The target is a metal-binding protein from Halorubrum.

Target sequence: MRKKELVQTHALLLEATQYLIENENMPAEMISTYYALDVRPSSIHKSKQNHYEAITVLGNSIERWIEQTHTKNVDHPVN

Starting minibinder sequence: MSASEVRKLLGILFPGEAAREAGEEFDSAEEAYAFIERLVERMPDPEDRKLARKILRIFRRYVAMGVEFPPEFLERIARAQ

Here is the predicted structure of the unmutated complex.
Amino acid sequence: MRKKELVQTHALLLEATQYLIENENMPAEMISTYYALDVRPSSIHKSKQNHYEAITVLGNSIERWIEQTHTKNVDHPVN
Amino acid sequence: MSASEVRKLLGILFPGEAAREAGEEFDSAEEAYAFIERLVERMPDPEDRKLARKILRIFRRYVAMGVEFPPEFLERIARAQ
């Protein structure tokens, strides 16, 4: 992927995460590893690998939180 | 998430091709997801495909929780490059 596309994806995931923290009771500490990376979507001078890692860490945190809170049971075996 | 919102995700992941291939509005969110998934499977780099699949999966699960992005968020992200 081009760096521009990675930065846009990074921004999307960060906005989604902030919404979950603010409105859906996601604990902010679930993204402490992300904060420790010190890479933000605005860090456009940092490498593609830095943004790739930030996206991966955010994505893992969102998925982990969804699985912990899937009491609404979206278990359509999307199998 | 509506077909319109999925189309915006398409524009973020595939900006040039989204404009050319999507054409009109999708009939449903599921049709839009299927279109994006098809583009993801055509990506030449295996690592890019893996990441895009992860992003698409996360977005679908996020929307399944009944959460809608405000339109301003999607527009702002698209403009941030």

All structures here are predictions, and every binding outcome is computed from them rather than measured.

## Mutant 1

L13I/L51F/K54I is expected to weaken the complex. In the starting binder, Leu13 grazes target Glu5 and Thr9, Leu51 rests against target Tyr52 and Ile55, and Lys54 hydrogen-bonds to target Asn60 and forms a salt bridge with target Glu63. The mutant cannot be placed reliably on the target, so its contacts offer no explanation and no single mutation can be blamed. The starting design stays.

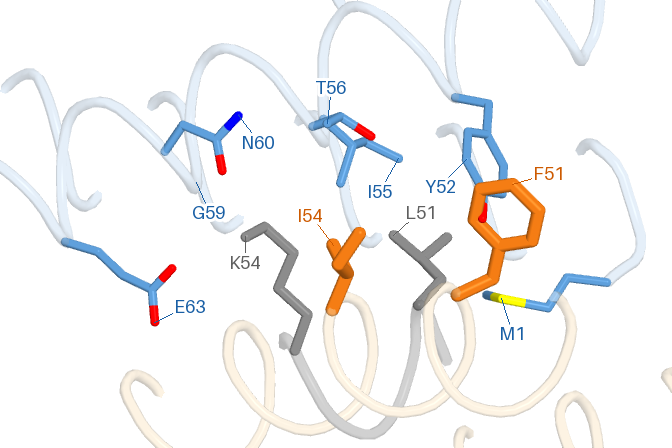
L51F and K54I, with the mutant laid onto the earlier pose, showing old side chains in gray, new ones in orange and target residues, including Tyr52, Ile55, Asn60 and Glu63, in blue. In every panel, a dashed line is a polar contact in that particular model; the text counts only contacts that most of the models share.

## Mutant 2

If you make F69M, predicted binding stays put. Phe69, in a binder loop, lies against target Leu12 and Ala16, whereas methionine only brushes them. Binder Ile58 also loses touch with target Ile62. The patch seems to tolerate a slimmer nonpolar side chain, but the mutation is not kept.

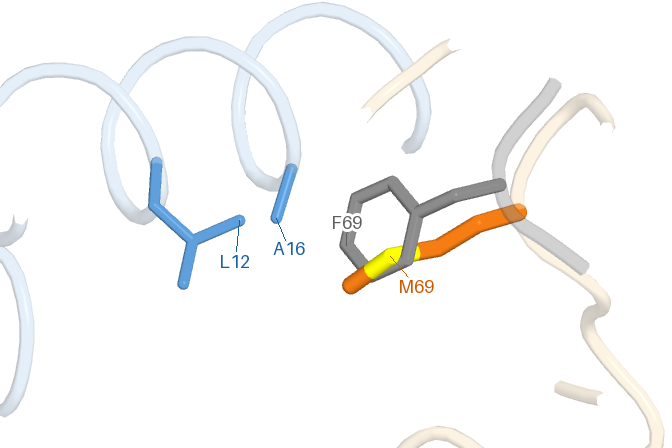
F69M beside target Leu12 and Ala16.

## Mutant 3

Should D48E/R76E be made, recognition of the target is predicted to continue much as before. In binder helix 4, Glu48 reproduces the aspartate's packing and hydrogen bond to the backbone of target Met1. In helix 5, reversing the charge of Arg76 removes its salt bridge with target Glu15.

Binder Tyr62 loses its hydrogen bond to the backbone of target Ala16, while binder Tyr62, Phe69 and Phe73 find new packing, which may compensate. Neither mutation is kept.

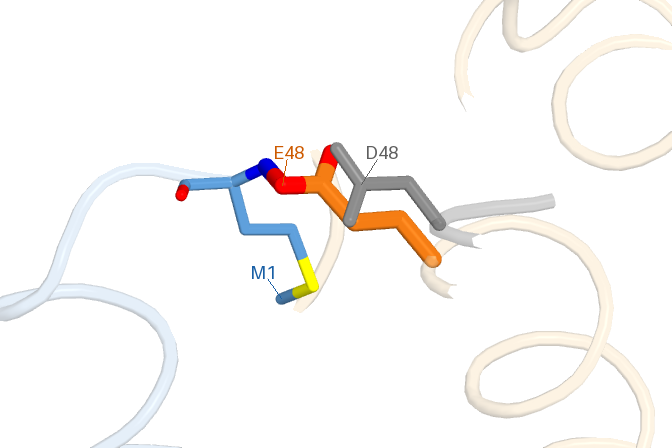
D48E beside target Met1.

## Mutant 4

With E47R, the binder's predicted hold on the target tightens. Glu47, in binder helix 4, meets target Tyr52 through a backbone hydrogen bond. Arginine instead lies against that tyrosine and hydrogen-bonds to target Gln49, and binder Met43 gains contact with target Met1. The site may simply suit a side chain without a negative charge better than it suits glutamate. This becomes the best design so far.

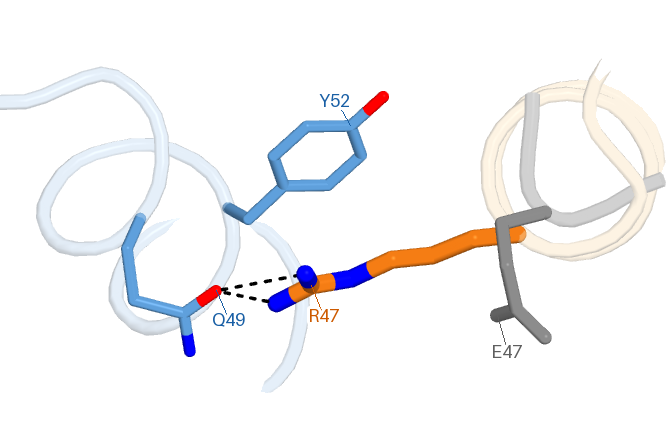
E47R with target Gln49 and Tyr52.

## Mutant 5

In the presence of V63S/V67I/I77A, modelled binding is enhanced. Binder position 63 has no lasting contact as valine or serine. In the following loop, Ile67 keeps the valine's contacts with target Tyr19 and Glu24, and in helix 5, Ala77 still reaches target Ala11 and Leu12 despite its smaller size.

Binder Ile58 now meets target Leu13, and binder Phe59 meets target Ala16. The helices may be settling closer together, though the gain cannot be assigned to one mutation. All three are carried forward.

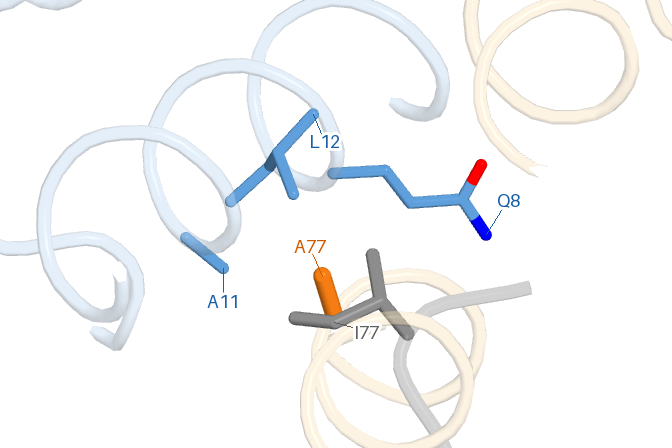
I77A with target Gln8, Ala11 and Leu12.

## Mutant 6

Predicted binding after A64E/F73Y is about the same. Binder position 64 stays clear of the target. In helix 5, Phe73 covers target Leu12, Glu15 and Ala16; tyrosine keeps Glu15 but otherwise turns toward target Tyr19 and hydrogen-bonds to target Glu22. The added hydroxyl seems to trade nonpolar contact for polar contact without net benefit. Neither mutation is kept.

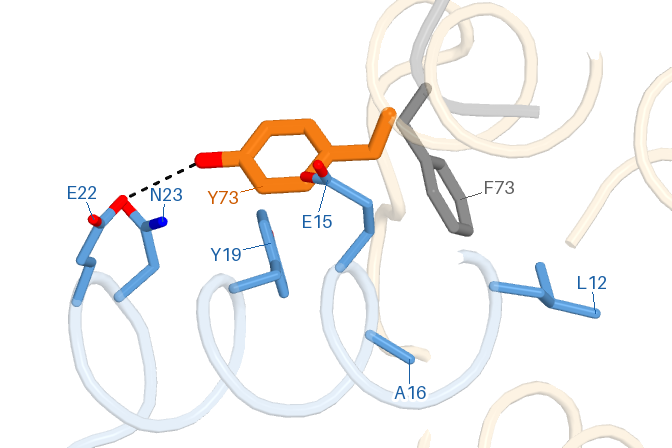
F73Y among target Leu12, Glu15, Ala16, Tyr19 and Glu22.

## Mutant 7

F59W is expected to leave the complex essentially unchanged. In binder helix 4, tryptophan sits against target Leu12 and Ala16 just as phenylalanine does, while binder Lys54 and Ile58 lose contact with target Thr56 and Leu13, respectively. The larger ring evidently fits but finds no new partner, and Phe59 stays.

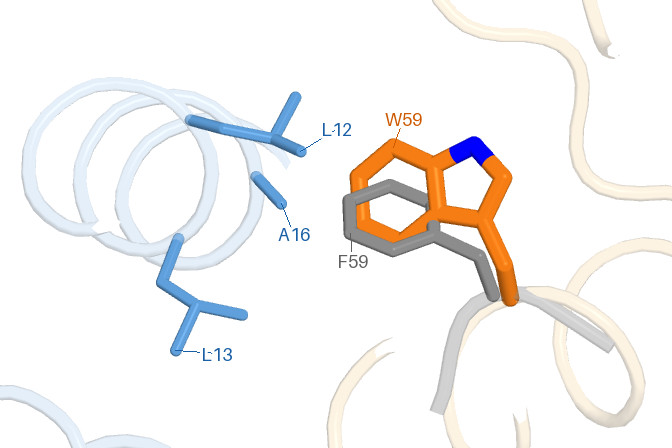
F59W with target Leu12, Leu13 and Ala16.

## Mutant 8

If you make L51I/E68D/R76Q, computed binding holds level. Binder Ile51 preserves the leucine's packing against target Tyr52 and Ile55. Binder Asp68 preserves a backbone hydrogen bond to target Tyr19, as is reasonable for a main-chain interaction. Binder Gln76 only skims target Glu15, so the salt bridge again disappears without an overall penalty. The mutant is set aside.

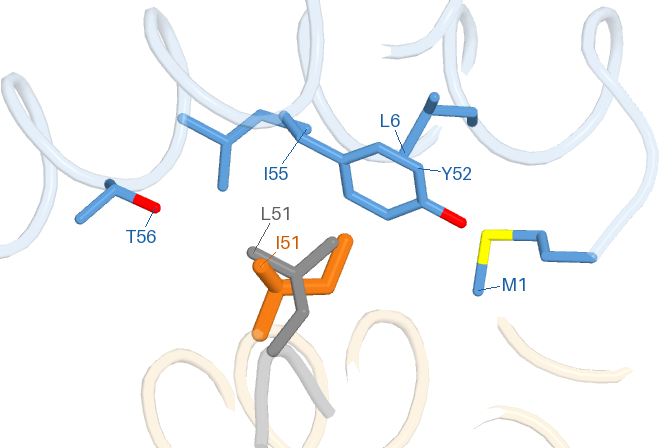
L51I near target Tyr52 and Ile55.

## Mutant 9

Should L13M be made, predicted recognition remains about as it was. Leu13, in binder helix 1, makes glancing contact with target Met1 and Thr9; methionine makes equally light contact with target Met1 and Glu5. Exchanging nonpolar side chains probably matters little at such a peripheral site. Leu13 stays.

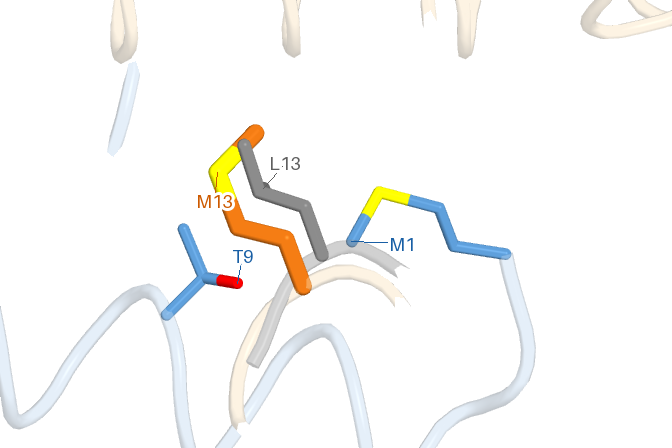
L13M near target Met1 and Thr9.

## Mutant 10

With L9Q/I12Y/Q81N, the modelled hold on the target loosens. In binder helix 1, Gln9 presses more closely on target Leu12 than leucine did. Tyr12 gives up the isoleucine's contact with target Leu12, lying along target Glu5, Gln8 and Thr9 and hydrogen-bonding to the threonine's side chain and backbone. At the binder's C terminus, Asn81 largely loses the glutamine's contact with target Lys4.

Binder Pro15, Met43 and Lys54 also lose packing. One possible reading is that polar groups suit the surroundings of target Leu12 poorly despite the new hydrogen bonds, but the mutations are not separated. None is kept.

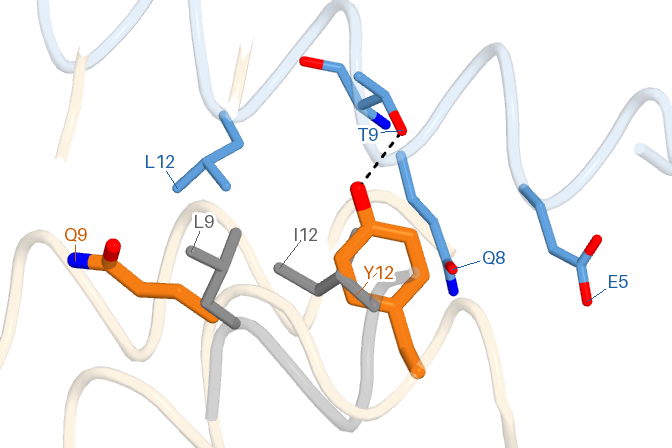
I12Y and L9Q with target Glu5, Gln8, Thr9 and Leu12.

## Mutant 11

In the presence of A52L/F73L, binding is predicted to improve. Ala52, in binder helix 4, has no stable partner, whereas leucine reaches target Met1. Binder Leu73 keeps the phenylalanine's contact with target Glu15 but releases target Leu12 and Ala16.

Some packing by binder Lys54, Ile58 and Phe59 is lost, while binder Ile58, Met65 and Ile67 gain target Ile62, Thr69 and Leu20, respectively. Either the new nonpolar contact with target Met1 or this repacking could explain the gain. Both mutations join the best design so far.

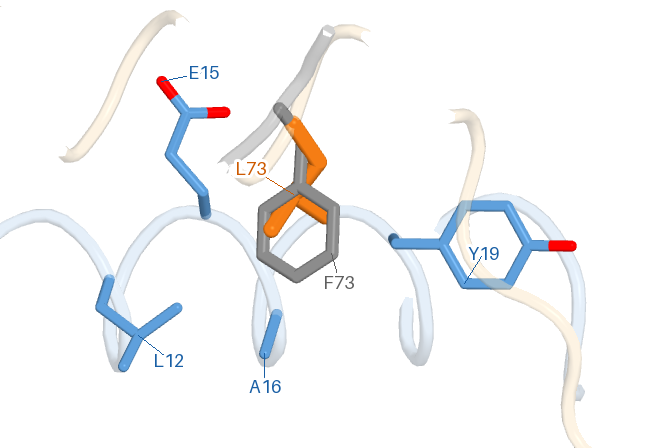
F73L with target Leu12, Glu15, Ala16 and Tyr19.

## Mutant 12

Predicted binding after Y62L is stronger. Tyr62, in binder helix 4, sits among target Leu20, Ile62 and Ile66. Leucine keeps Leu20 and Ile66, and its neighbors close in: binder Phe59 reaches target Ala16, binder Ile67 reaches target Glu24, and binder Phe69 reaches target Leu20. A smaller side chain without a hydroxyl probably fits this hydrophobic patch better and leaves room for the others. Y62L is carried forward.

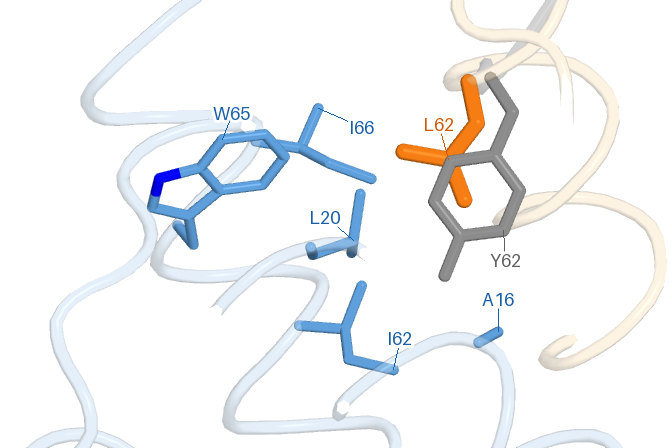
Y62L among target Ala16, Leu20, Ile62, Trp65 and Ile66.

## Mutant 13

G23A is expected to make little difference to the complex. The position lies in a binder loop away from the interface, and neither glycine nor alanine makes a persistent contact with the target. Gly23 stays.

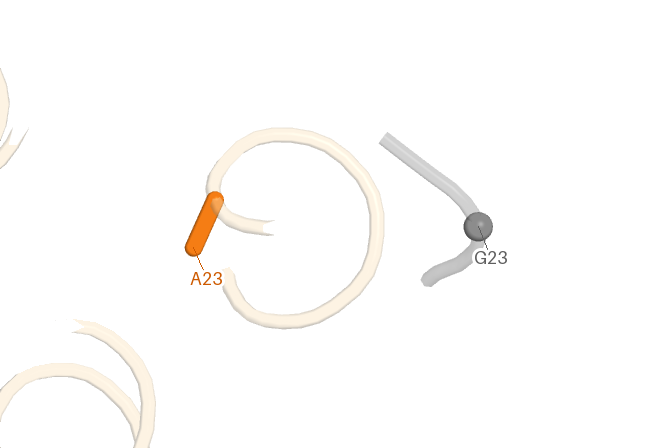
G23A, with the old binder laid onto the new pose and no target residue close enough to be drawn.

## Mutant 14

If you make R47L, predicted binding hardly moves. Leucine at binder position 47 cannot make the arginine's hydrogen bond to target Gln49, and it only grazes target Tyr52. This suggests that the earlier gain from E47R owes more to removing glutamate than to the arginine's particular contacts. Arg47 stays.

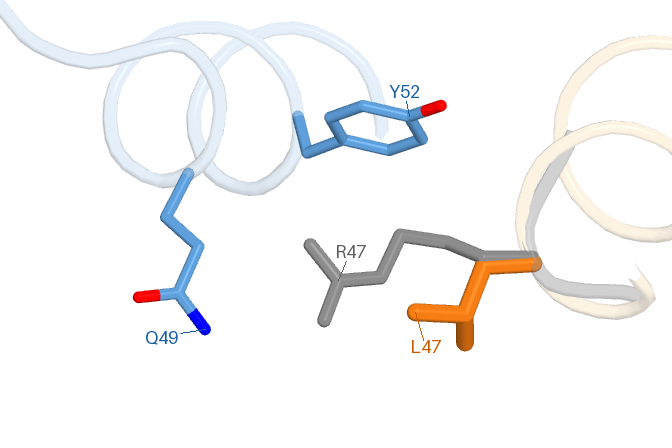
R47L with target Gln49 and Tyr52.

## Mutant 15

Should P15D/P70L/R76E be made, recognition is predicted to deteriorate sharply. Pro15, in binder helix 2, rests against target Glu5; aspartate makes a backbone hydrogen bond there but brings like charges together. Binder Glu76 similarly replaces the salt bridge to target Glu15 with a close approach of negative charges. In the binder loop, Leu70 loses the proline's contact with target Tyr19, and neighboring Glu68 and Phe69 lose their links to target Tyr19 and Leu20, respectively.

Charge repulsion and a loosened loop are both plausible causes, and removing prolines may add flexibility. R76E is tolerated in mutant 3, so it is unlikely to be the whole explanation. None of these mutations is kept.

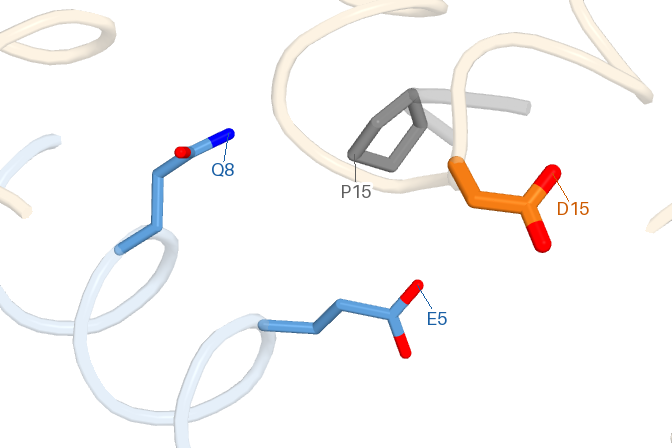
P15D beside target Glu5 and Gln8.

## Mutant 16

With L74Y, the binder's computed hold tightens. Leu74, in binder helix 5, hardly reaches target Leu12, whereas tyrosine packs against it. Binder Leu9 loses contact with that same leucine, and binder Phe59 with target Ala16. The broad ring probably covers the hydrophobic side chain well enough to outweigh these losses. This becomes the best design so far.

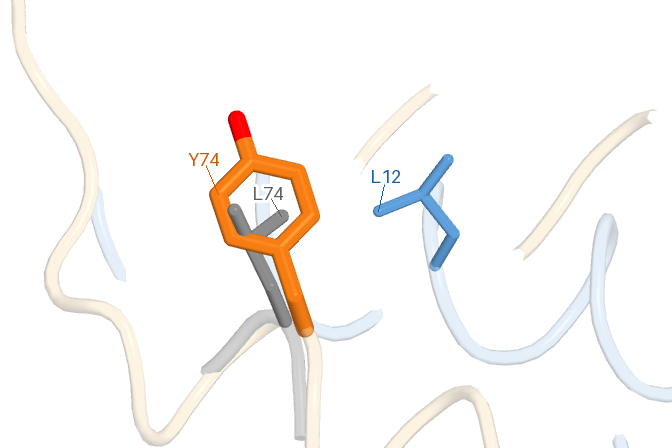
L74Y beside target Leu12.

## Mutant 17

In the presence of K54F, modelled binding is largely unaffected. Binder Lys54 gives up its hydrogen bond to target Asn60 and its salt bridge with target Glu63, and phenylalanine lies across target Thr56, Gly59 and Asn60 instead. Binder Ile55 and Leu62 gain contact with target Thr9 and Ile62, respectively. Packing seems able to replace the polar interactions here, so their loss alone need not explain mutant 1. Lys54 stays.

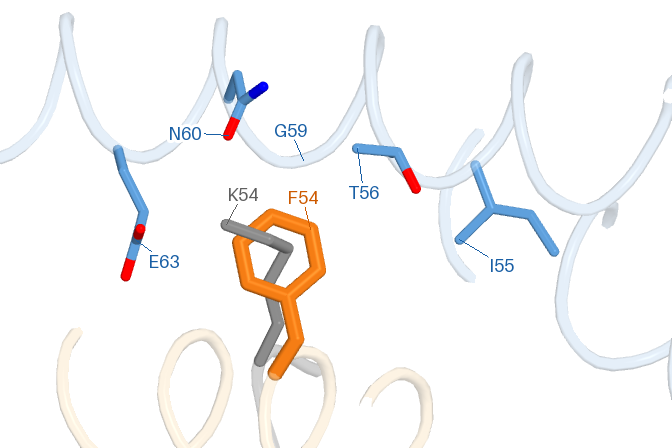
K54F with target Thr56, Gly59, Asn60 and Glu63.

## The resulting design

The best design overall is mutant 16, which carries E47R/A52L/Y62L/V63S/V67I/F73L/L74Y/I77A and is predicted to bind far better than the starting design.

Final sequence: MSASEVRKLLGILFPGEAAREAGEEFDSAEEAYAFIERLVERMPDPRDRKLLRKILRIFRRLSAMGIEFPPELYERAARAQ

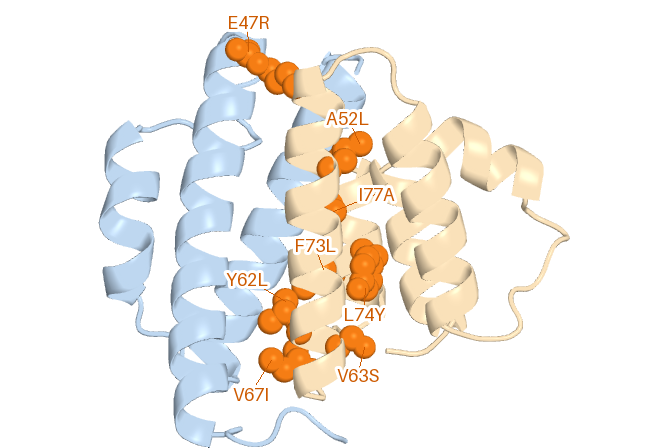
The whole final complex, with the target in pale blue, the binder in pale orange and side chains that differ from the start as orange spheres.

## What the target favors

The predictions favor nonpolar coverage of the target's helical face. Binder Ile12, Phe59, Tyr74 and Ala77 surround target Leu12, with an aromatic ring preferred to leucine at position 74. Binder Leu62, Met65, Ile67 and Phe69 cover the patch formed by target Leu20, Trp65 and Ile66, with leucine preferred to tyrosine at position 62. Binder Leu51 meets target Tyr52 and Ile55, and Leu52 meets target Met1. Extra bulk is no general remedy, since tryptophan at binder position 59 adds nothing.

Basic side chains complement the target's glutamates: binder Lys54 and Arg57 pair with Glu63, Arg61 with Glu67, and Arg76 with Glu15. The bridges from positions 54 and 76 appear replaceable, and the other two are untested. Binder position 47 does better with arginine or leucine than with glutamate.

The predictions argue against crowding target Glu5 and Glu15 with acidic side chains, disturbing the binder loop at target Tyr19, and bringing polar groups into binder helix 1 beside target Leu12, although each warning rests on several mutations made together.